Reading a Mixed-Charge Helical Surface: Lessons from a Small Binder

Some protein surfaces offer a binder one broad greasy patch. This one does not. Its nonpolar side chains are few and lie among acids, bases and uncharged polar groups, mostly on helices, with a little loop between them. A binder has to cover the nonpolar spots, answer each charge with its opposite, and avoid burying a polar group without a partner. These demands compete, because a side chain that suits one neighbour may offend the next.

The target is a rhodanese domain-containing protein from Candidatus Thorarchaeota, and the binder is a 63-residue minibinder. Every structure and every outcome described here is computed; none has been measured in a laboratory.

Target sequence: MVDGSNLAYHLAPSGIPRVRNLIVGYQSLTKAGYRVITVISAALSHNIDQPDVLQGLIDRGQVIKAESGTNDDLTIIRIAQRDNADIVSNDRFLEWRDRYPWLESRLKRYRMTPSGLILSRSLGVQQKR

Starting binder sequence: QPVFSPTENFMLEVAHAYVRRRGITDPAELRRIVRRHYFAFNGTPDEERIDQNHERLRAALRQ

In silico complex, binder last:
Amino acid sequence: MVDGSNLAYHLAPSGIPRVRNLIVGYQSLTKAGYRVITVISAALSHNIDQPDVLQGLIDRGQVIKAESGTNDDLTIIRIAQRDNADIVSNDRFLEWRDRYPWLESRLKRYRMTPSGLILSRSLGVQQKR
Amino acid sequence: QPVFSPTENFMLEVAHAYVRRRGITDPAELRRIVRRHYFAFNGTPDEERIDQNHERLRAALRQ
């Protein structure tokens, strides 16, 4: 599972979130053999650089929009728990680690490179399976 | 016959879902949507590729 709002804002010029980051992330992870679901905040649809492209991703079922009025981090955590999924995000979720200790082993950080998104497998996450 | 990349195929599926749900049929509007999607997926516009993918979209909608 991808934290889509974190990814869309990653290194975004002028702070405007980029739908291309979601596209590259999906393609990279799919090519690496993952089944990919991306979760976004409800607000991202209004802030993204190309809203119609994002809406097409939602319509096709690749992106799930979180319900408004909920905490974005908690929504991501609960969906990942329900689906027994890894979370792809550069957010460390530090305030949630005590309540959800399984986060440490399921949180995967990433880098964006010219060749696509790469997961950081060898950092602290790899110390525990 | 042109060879389309995996990225272009993914782009077309996303654009198709968008237009089908909204019942968009106007050829000029469809081309604008394809151009916007092409830029999002490929990073650079290419009018010849956009025209080719526009025809693919229109063909898919005729089914």
């Amino acid at each position: 599972m991808v934290d889509g709002s974190n990814l869309a804002y990653h290194l975004a010029p002028s702070g405007i979130p980029r739908v291309r980051n979601l596209i590259v992330g999906y393609q990279s992870l799919t090519k690496a053999g993952y089944r990919v679901i991306t979760v976004i905040s409800a607000a991202l649809s209004h802030n993204i650089d190309q809203p119609d492209v994002l809406q097409g991703l939602i319509d096709r079922g690749q992106v799930i929009k979180a319900e408004s009025g909920t905490n974005d981090d908690l929504t991501i955590i609960r969906i990942a728990q329900r689906d027994n999924a890894d979370i792809v995000s550069n957010d460390r979720f530090l305030e949630w680690r005590d309540r959800y200790p399984w986060l440490e082993s399921r949180l995967k950080r990433y880098r964006m490179t010219p060749s696509g998104l790469i997961l950081s497998r060898s950092l602290g996450v790899q110390q525990k399976r | 016959q042109p060879v389309f990349s995996p990225t272009e195929n993914f782009m077309l599926e996303v654009a198709h879902a968008y237009v089908r749900r909204r019942g968009i049929t106007d050829p000029a509007e469809l081309r604008r949507i394809v151009r916007r999607h092409y830029f999002a997926f490929n990073g650079t516009p290419d009018e010849e590729r956009i025209d080719q993918n526009h025809e693919r979209l229109r063909a898919a909608l005729r089914q």

Two binder helices meet the target. On the first, F10 lies over the target's Y26, Q27, L57 and Q62, and T7 hydrogen-bonds to Q27. E13 forms a salt bridge with R60, V14 covers G56, L57 and R60, and A17 also rests on R60. Y18 sits against D52, Q55 and G56, while R21 and R22 both pair with D59. On the second helix, R36 pairs with D52, H37 and A40 lie against V53, and F41 covers I23. The backbone at A40 and F41 hydrogen-bonds to R20. This starting design is the first current lead, and each round makes one change to whatever design then leads.

The first round makes the change N42→Q on the binder's second helix. N42 only grazes the target's R20. The change is predicted to be harmful, so the current lead stays. Q42 grazes R20 just as N42 does, and the contacts do not explain the loss.

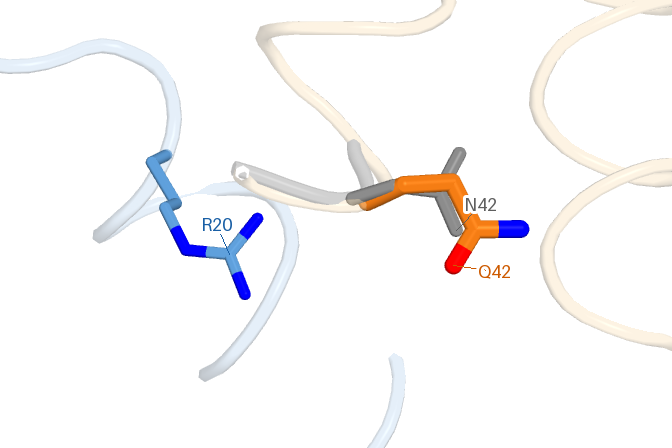
N42→Q on the binder near the target's R20, with the old side chain in gray, the new one in orange and the target in blue. In every panel, a dashed line is a polar contact in that particular model; only those that persist from model to model count as bonds in the text.

Next comes L12→F, on the first helix. L12 makes no steady contact with the target. By the model, the variant is much less likely to bind, and the lead is kept. The prediction no longer settles on a trustworthy placement for the binder. Since L12 was not touching the target, the trouble may lie within the binder, where a bulkier ring may not fit.

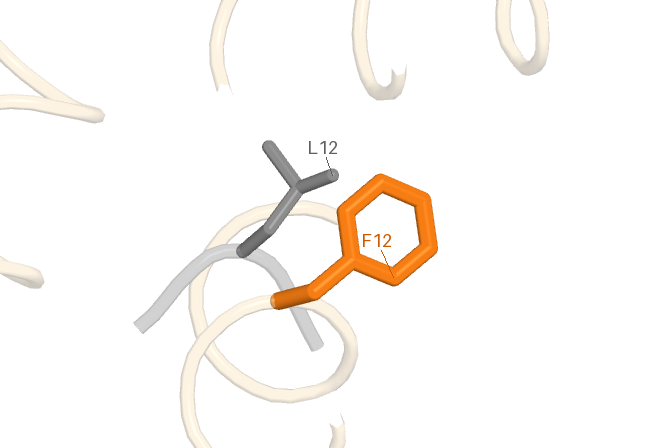
L12→F on the binder, with no target residue close enough to be drawn.

The following round tries F41→T. F41 covers the target's I23, and its backbone hydrogen-bonds to R20. The change is predicted to be harmful, and F41 remains. T41 still reaches I23 but loses the backbone bond to R20. Elsewhere, T7 settles against Q27 and M11 against I23, while F10 gives up Q27. Threonine is smaller and more polar than phenylalanine, so it probably covers I23 less well.

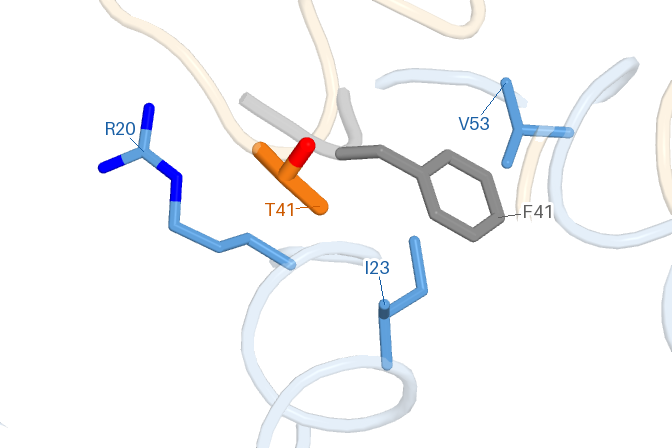
F41→T on the binder, with the target's R20, I23 and V53.

In the next round the change is A17→P, in the middle of the first helix, where A17 rests on the target's R60. The model calls it harmless: the variant ranks about level with the current lead, which is retained. Yet P17 has no steady contact, F10 loses L57, and E13 no longer lies against R60. Proline often disturbs helices, so a level result is surprising, and the contacts do not account for it.

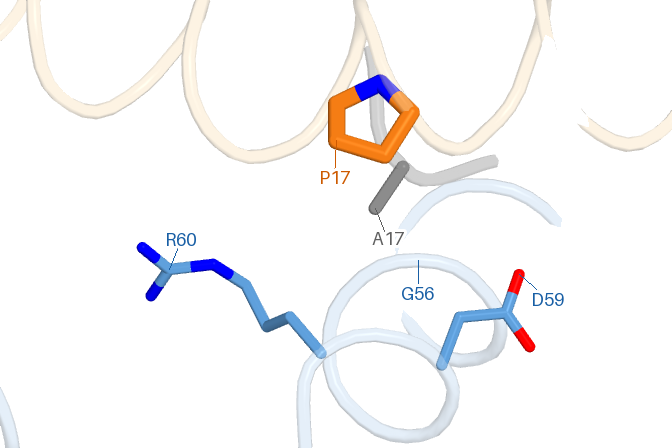
A17→P on the binder, with the target's G56, D59 and R60.

Attention moves to F10→V. F10 spreads over the target's Y26, Q27, L57 and Q62. With valine the design is less likely to bind, by the model, and F10 stays in the lead. V10 does no more than brush R60, and T7's hydrogen bond to Q27 disappears as well. Valine is probably too small to cover what the aromatic ring covered.

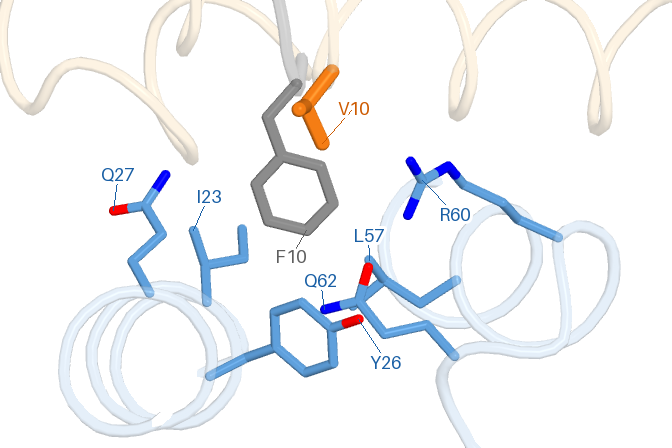
F10→V on the binder, with the target's I23, Y26, Q27, L57, R60 and Q62.

The second helix is next, with A40→P. A40 lies against the target's V53 and makes a backbone hydrogen bond to R20. This change is predicted to be harmful and is not kept. P40 touches Q50 instead, and both of A40's earlier contacts are gone. M11 gains I23 and F41 gains R20, but F10 loses Q27 and E13 loses its packing against R60. Proline's ring restricts the backbone, which may be why the bond to R20 is lost.

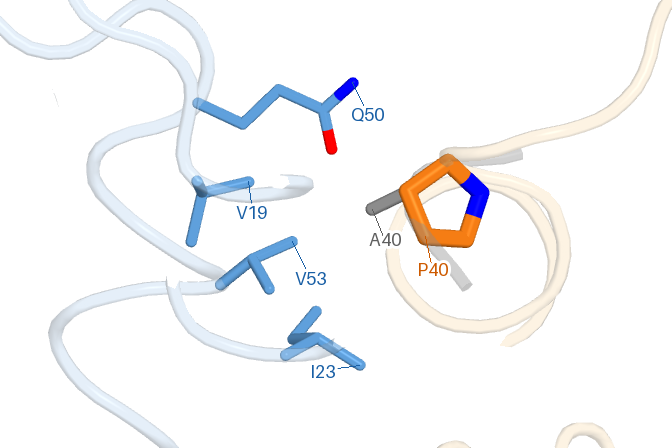
A40→P on the binder, with the target's V19, I23, Q50 and V53.

Then F39→W is tried. F39 has only glancing contact with the target's R20 and Q50. The prediction is strongly harmful, and the lead does not change. W39 has no steady target contact, although M11 now reaches I23. Losing a glancing touch hardly explains so large a drop; tryptophan's extra bulk may upset the binder's own packing.

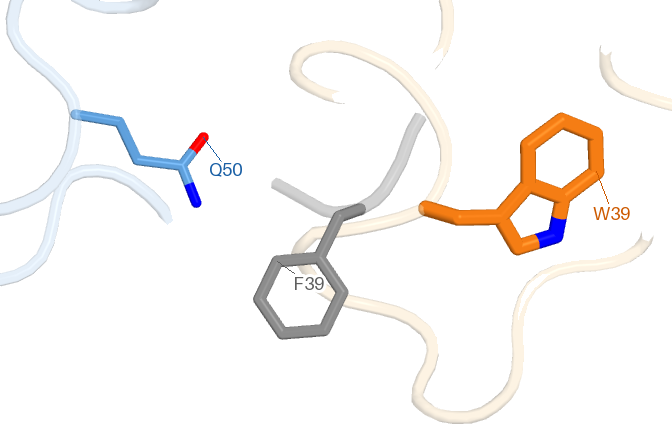
F39→W on the binder, with the target's Q50.

The next change is H37→K. H37 lies against the target's V53, with D52 close by. The variant is much less likely to bind, by the model, so H37 stays. No dependable placement emerges for the complex, and K37's contacts cannot be read. An acid nearby might seem to invite lysine, but a charged side chain is probably a poor match for nonpolar V53.

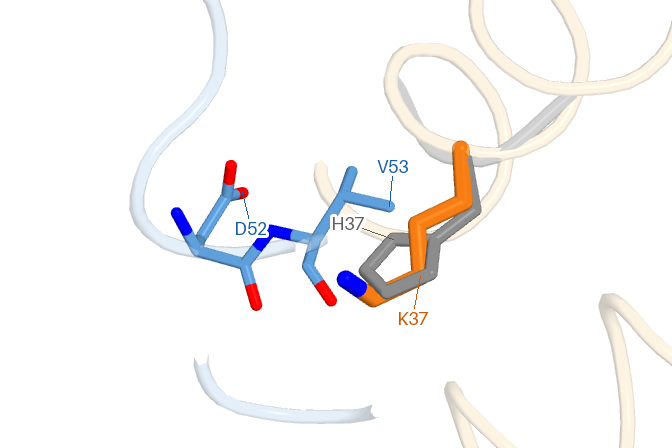
H37→K on the binder, with the variant laid onto the earlier design's pose beside the target's D52 and V53.

Position 10 returns with F10→W, replacing the phenylalanine that covers Y26, Q27, L57 and Q62 on the target. This change is predicted to be helpful, and the design carrying W10 becomes the current lead. W10 keeps all those neighbours, adds I23, and hydrogen-bonds to Q62. H37 also picks up D52. A larger aromatic surface that can also form a hydrogen bond plausibly suits this mix of nonpolar and polar groups.

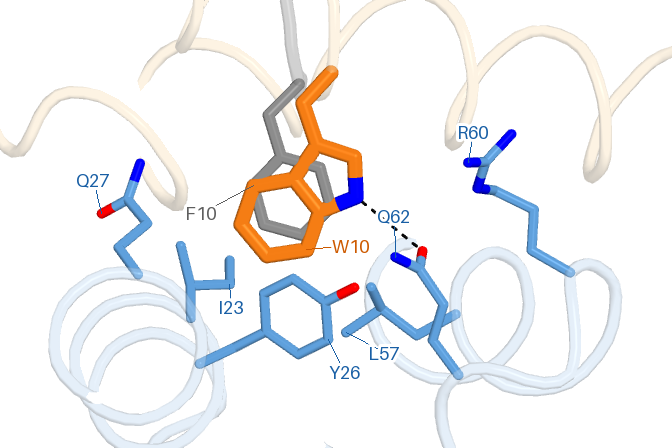
F10→W on the binder, with the target's I23, Y26, Q27, L57, R60 and Q62.

With W10 in place, N42→F revisits a residue that just grazes the target's R20. The model sees no real difference, and the lead keeps N42. F42 grazes R20 in the same way. So little contact before and after is consistent with a level result.

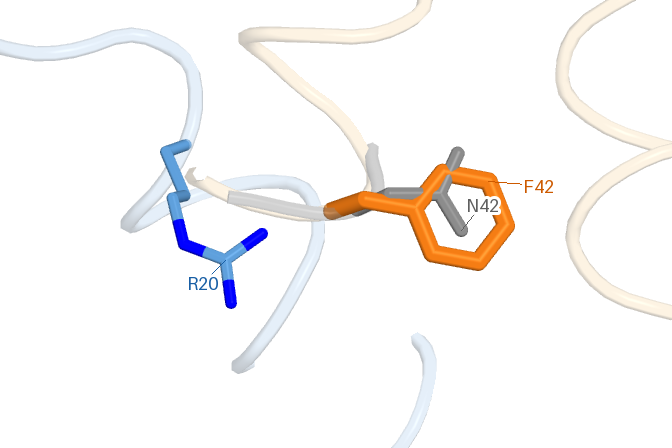
N42→F on the binder, with the target's R20.

One residue further on, in the loop after the second helix, the change is G43→R. G43 slightly touches the target's R20. The outcome is predicted to be strongly harmful, and glycine stays. R43 places a positive charge close to R20, which is also positive, and repulsion between them is a likely cause.

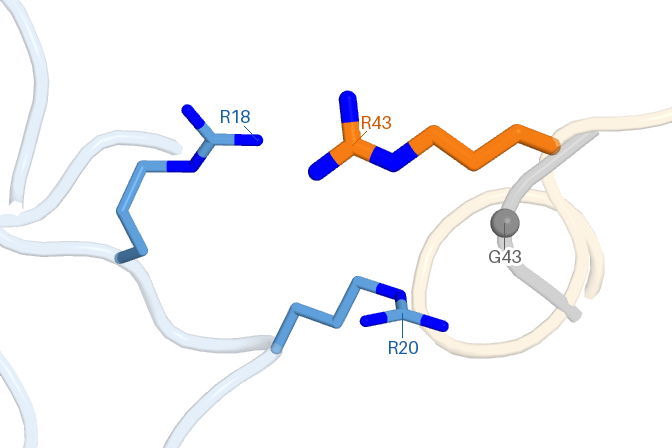
G43→R on the binder, with the target's R18 and R20.

The round after that makes R22→K on the first helix, where R22 forms a salt bridge with the target's D59. Although the charge is conserved, the variant is less likely to bind, by the model, and R22 remains in the lead. K22 finds no steady contact, so the salt bridge is gone. Having the right charge is apparently not enough here if the side chain does not engage D59.

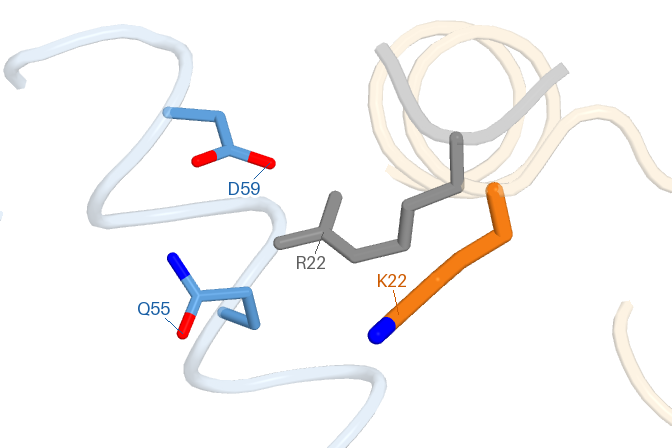
R22→K on the binder, with the target's Q55 and D59.

A40→Q brings back a position that touches the target's V53 and bonds to R20 through its backbone. It is predicted to be harmful, and alanine is kept. Curiously, Q40 keeps both contacts and adds V19 and Q50, while R36 loses a backbone hydrogen bond to Q50. More contact is not always better contact: a longer, polar side chain may sit poorly beside V19 and V53.

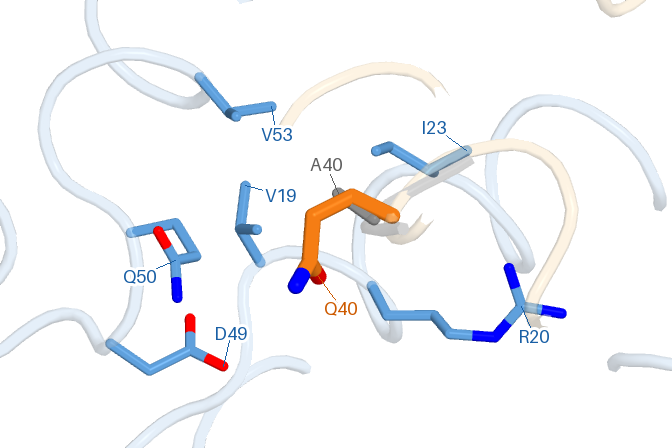
A40→Q on the binder, with the target's V19, R20, I23, D49, Q50 and V53.

Another round at position 37 makes H37→F. In the current lead, H37 rests on both D52 and V53 of the target. The model finds this change helpful, and F37 joins W10 in a new lead. F37 touches the same two residues, so the difference is in the kind of contact. Phenylalanine is less polar than histidine and probably suits V53 better.

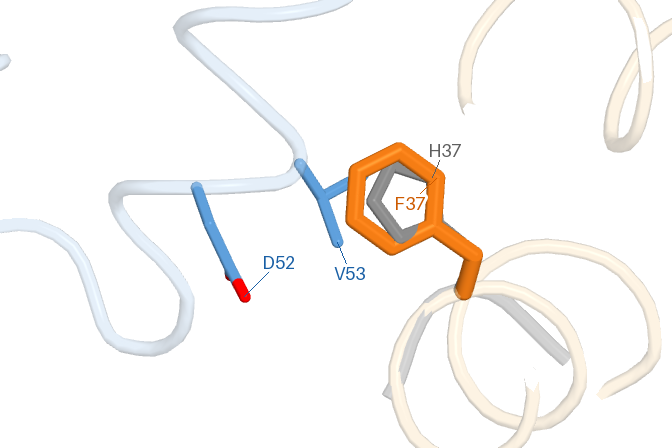
H37→F on the binder, with the target's D52 and V53.

Now W10→Y is tested in the design that carries F37. W10 covers I23, Y26, Q27, L57 and Q62 on the target, and hydrogen-bonds to Q62. The variant is more likely to bind, by the model, and Y10 enters the lead. Y10 keeps every one of those contacts and adds R60; A17 gains D59, while R36 loses its backbone bond to Q50. Tyrosine pairs an aromatic ring with a polar hydroxyl, which may suit these mixed surroundings.

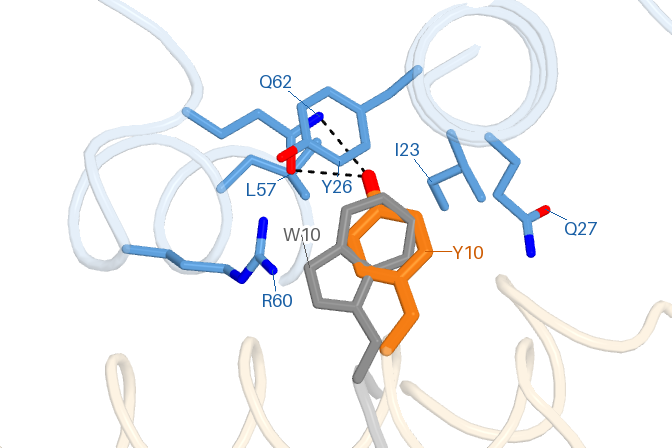
W10→Y on the binder, with the target's I23, Y26, Q27, L57, R60 and Q62.

Against the lead with Y10 and F37, the next change is R21→N. R21 packs on the target's D59 and shares a salt bridge with it. The prediction is neutral, and R21 stays. N21 still packs on D59 and hydrogen-bonds to it, giving up the charge pairing. R22 still pairs with D59, which may soften the loss.

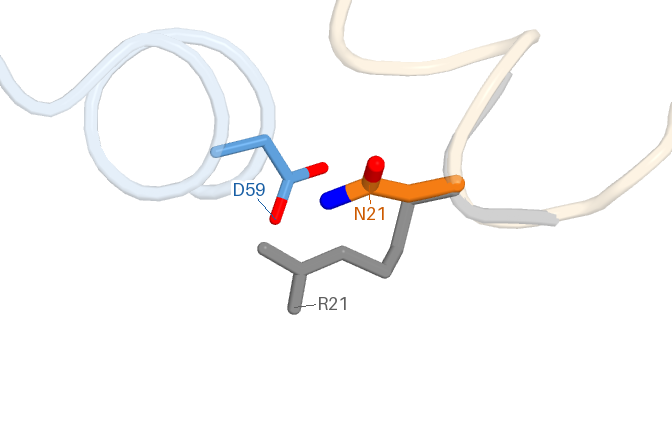
R21→N on the binder, with the target's D59.

A17→W then puts a large ring where A17 lies against the target's D59 and R60. It is predicted to be harmless but no improvement, so alanine is retained. W17 meets the same two residues, while V14 loses its contact with R60. The added bulk brings no new partner, which may be why it brings no gain.

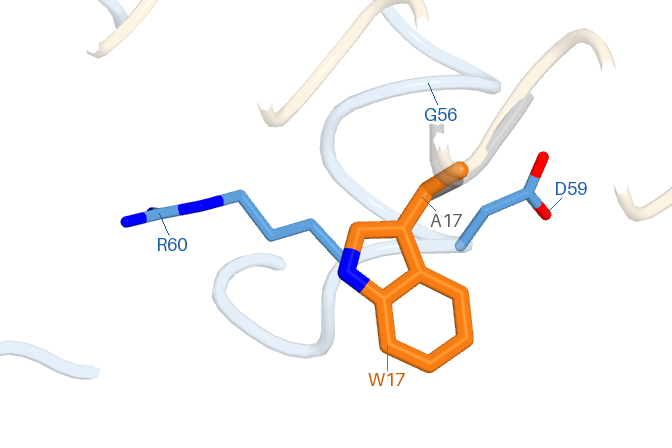
A17→W on the binder, with the target's G56, D59 and R60.

The best design overall is therefore the starting binder with F10→Y and H37→F. It ranks far above the start, and its predicted interface is confident.

Final binder sequence: QPVFSPTENYMLEVAHAYVRRRGITDPAELRRIVRRFYFAFNGTPDEERIDQNHERLRAALRQ

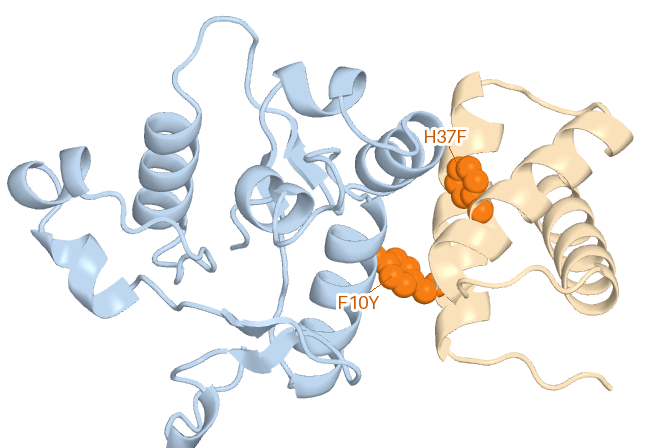
The whole final complex, with the target in pale blue, the binder in pale orange, and the side chains that differ from the start as orange spheres.

What does this target want from a binder? The predictions favor an aromatic residue at position 10, to cover I23, Y26 and L57 while meeting Q27 and Q62. Tyrosine ranks above tryptophan, tryptophan above phenylalanine, and valine falls short. At position 37 they favor a nonpolar ring against V53 and D52, and disfavor lysine. F41 is worth keeping over I23, and A40 is best left small, since both proline and glutamine lose ground there.

For D59, arginine at position 22 is favored over lysine, while position 21 accepts asparagine as readily as arginine. Position 17 tolerates proline or tryptophan without benefit. E13 facing R60 and R36 facing D52 make sensible charge pairs, but neither was varied, so their importance is untested.

The main things to avoid are added positive charge at position 43, near R20, and larger rings at positions 12 and 39, which hardly touch the target yet appear sensitive. Position 42 remains a puzzle: phenylalanine is tolerated and glutamine is not, for no reason the contacts reveal. The broader lesson is to match the character of each neighbour before adding size, and to treat all of this as prediction until a binding experiment is done.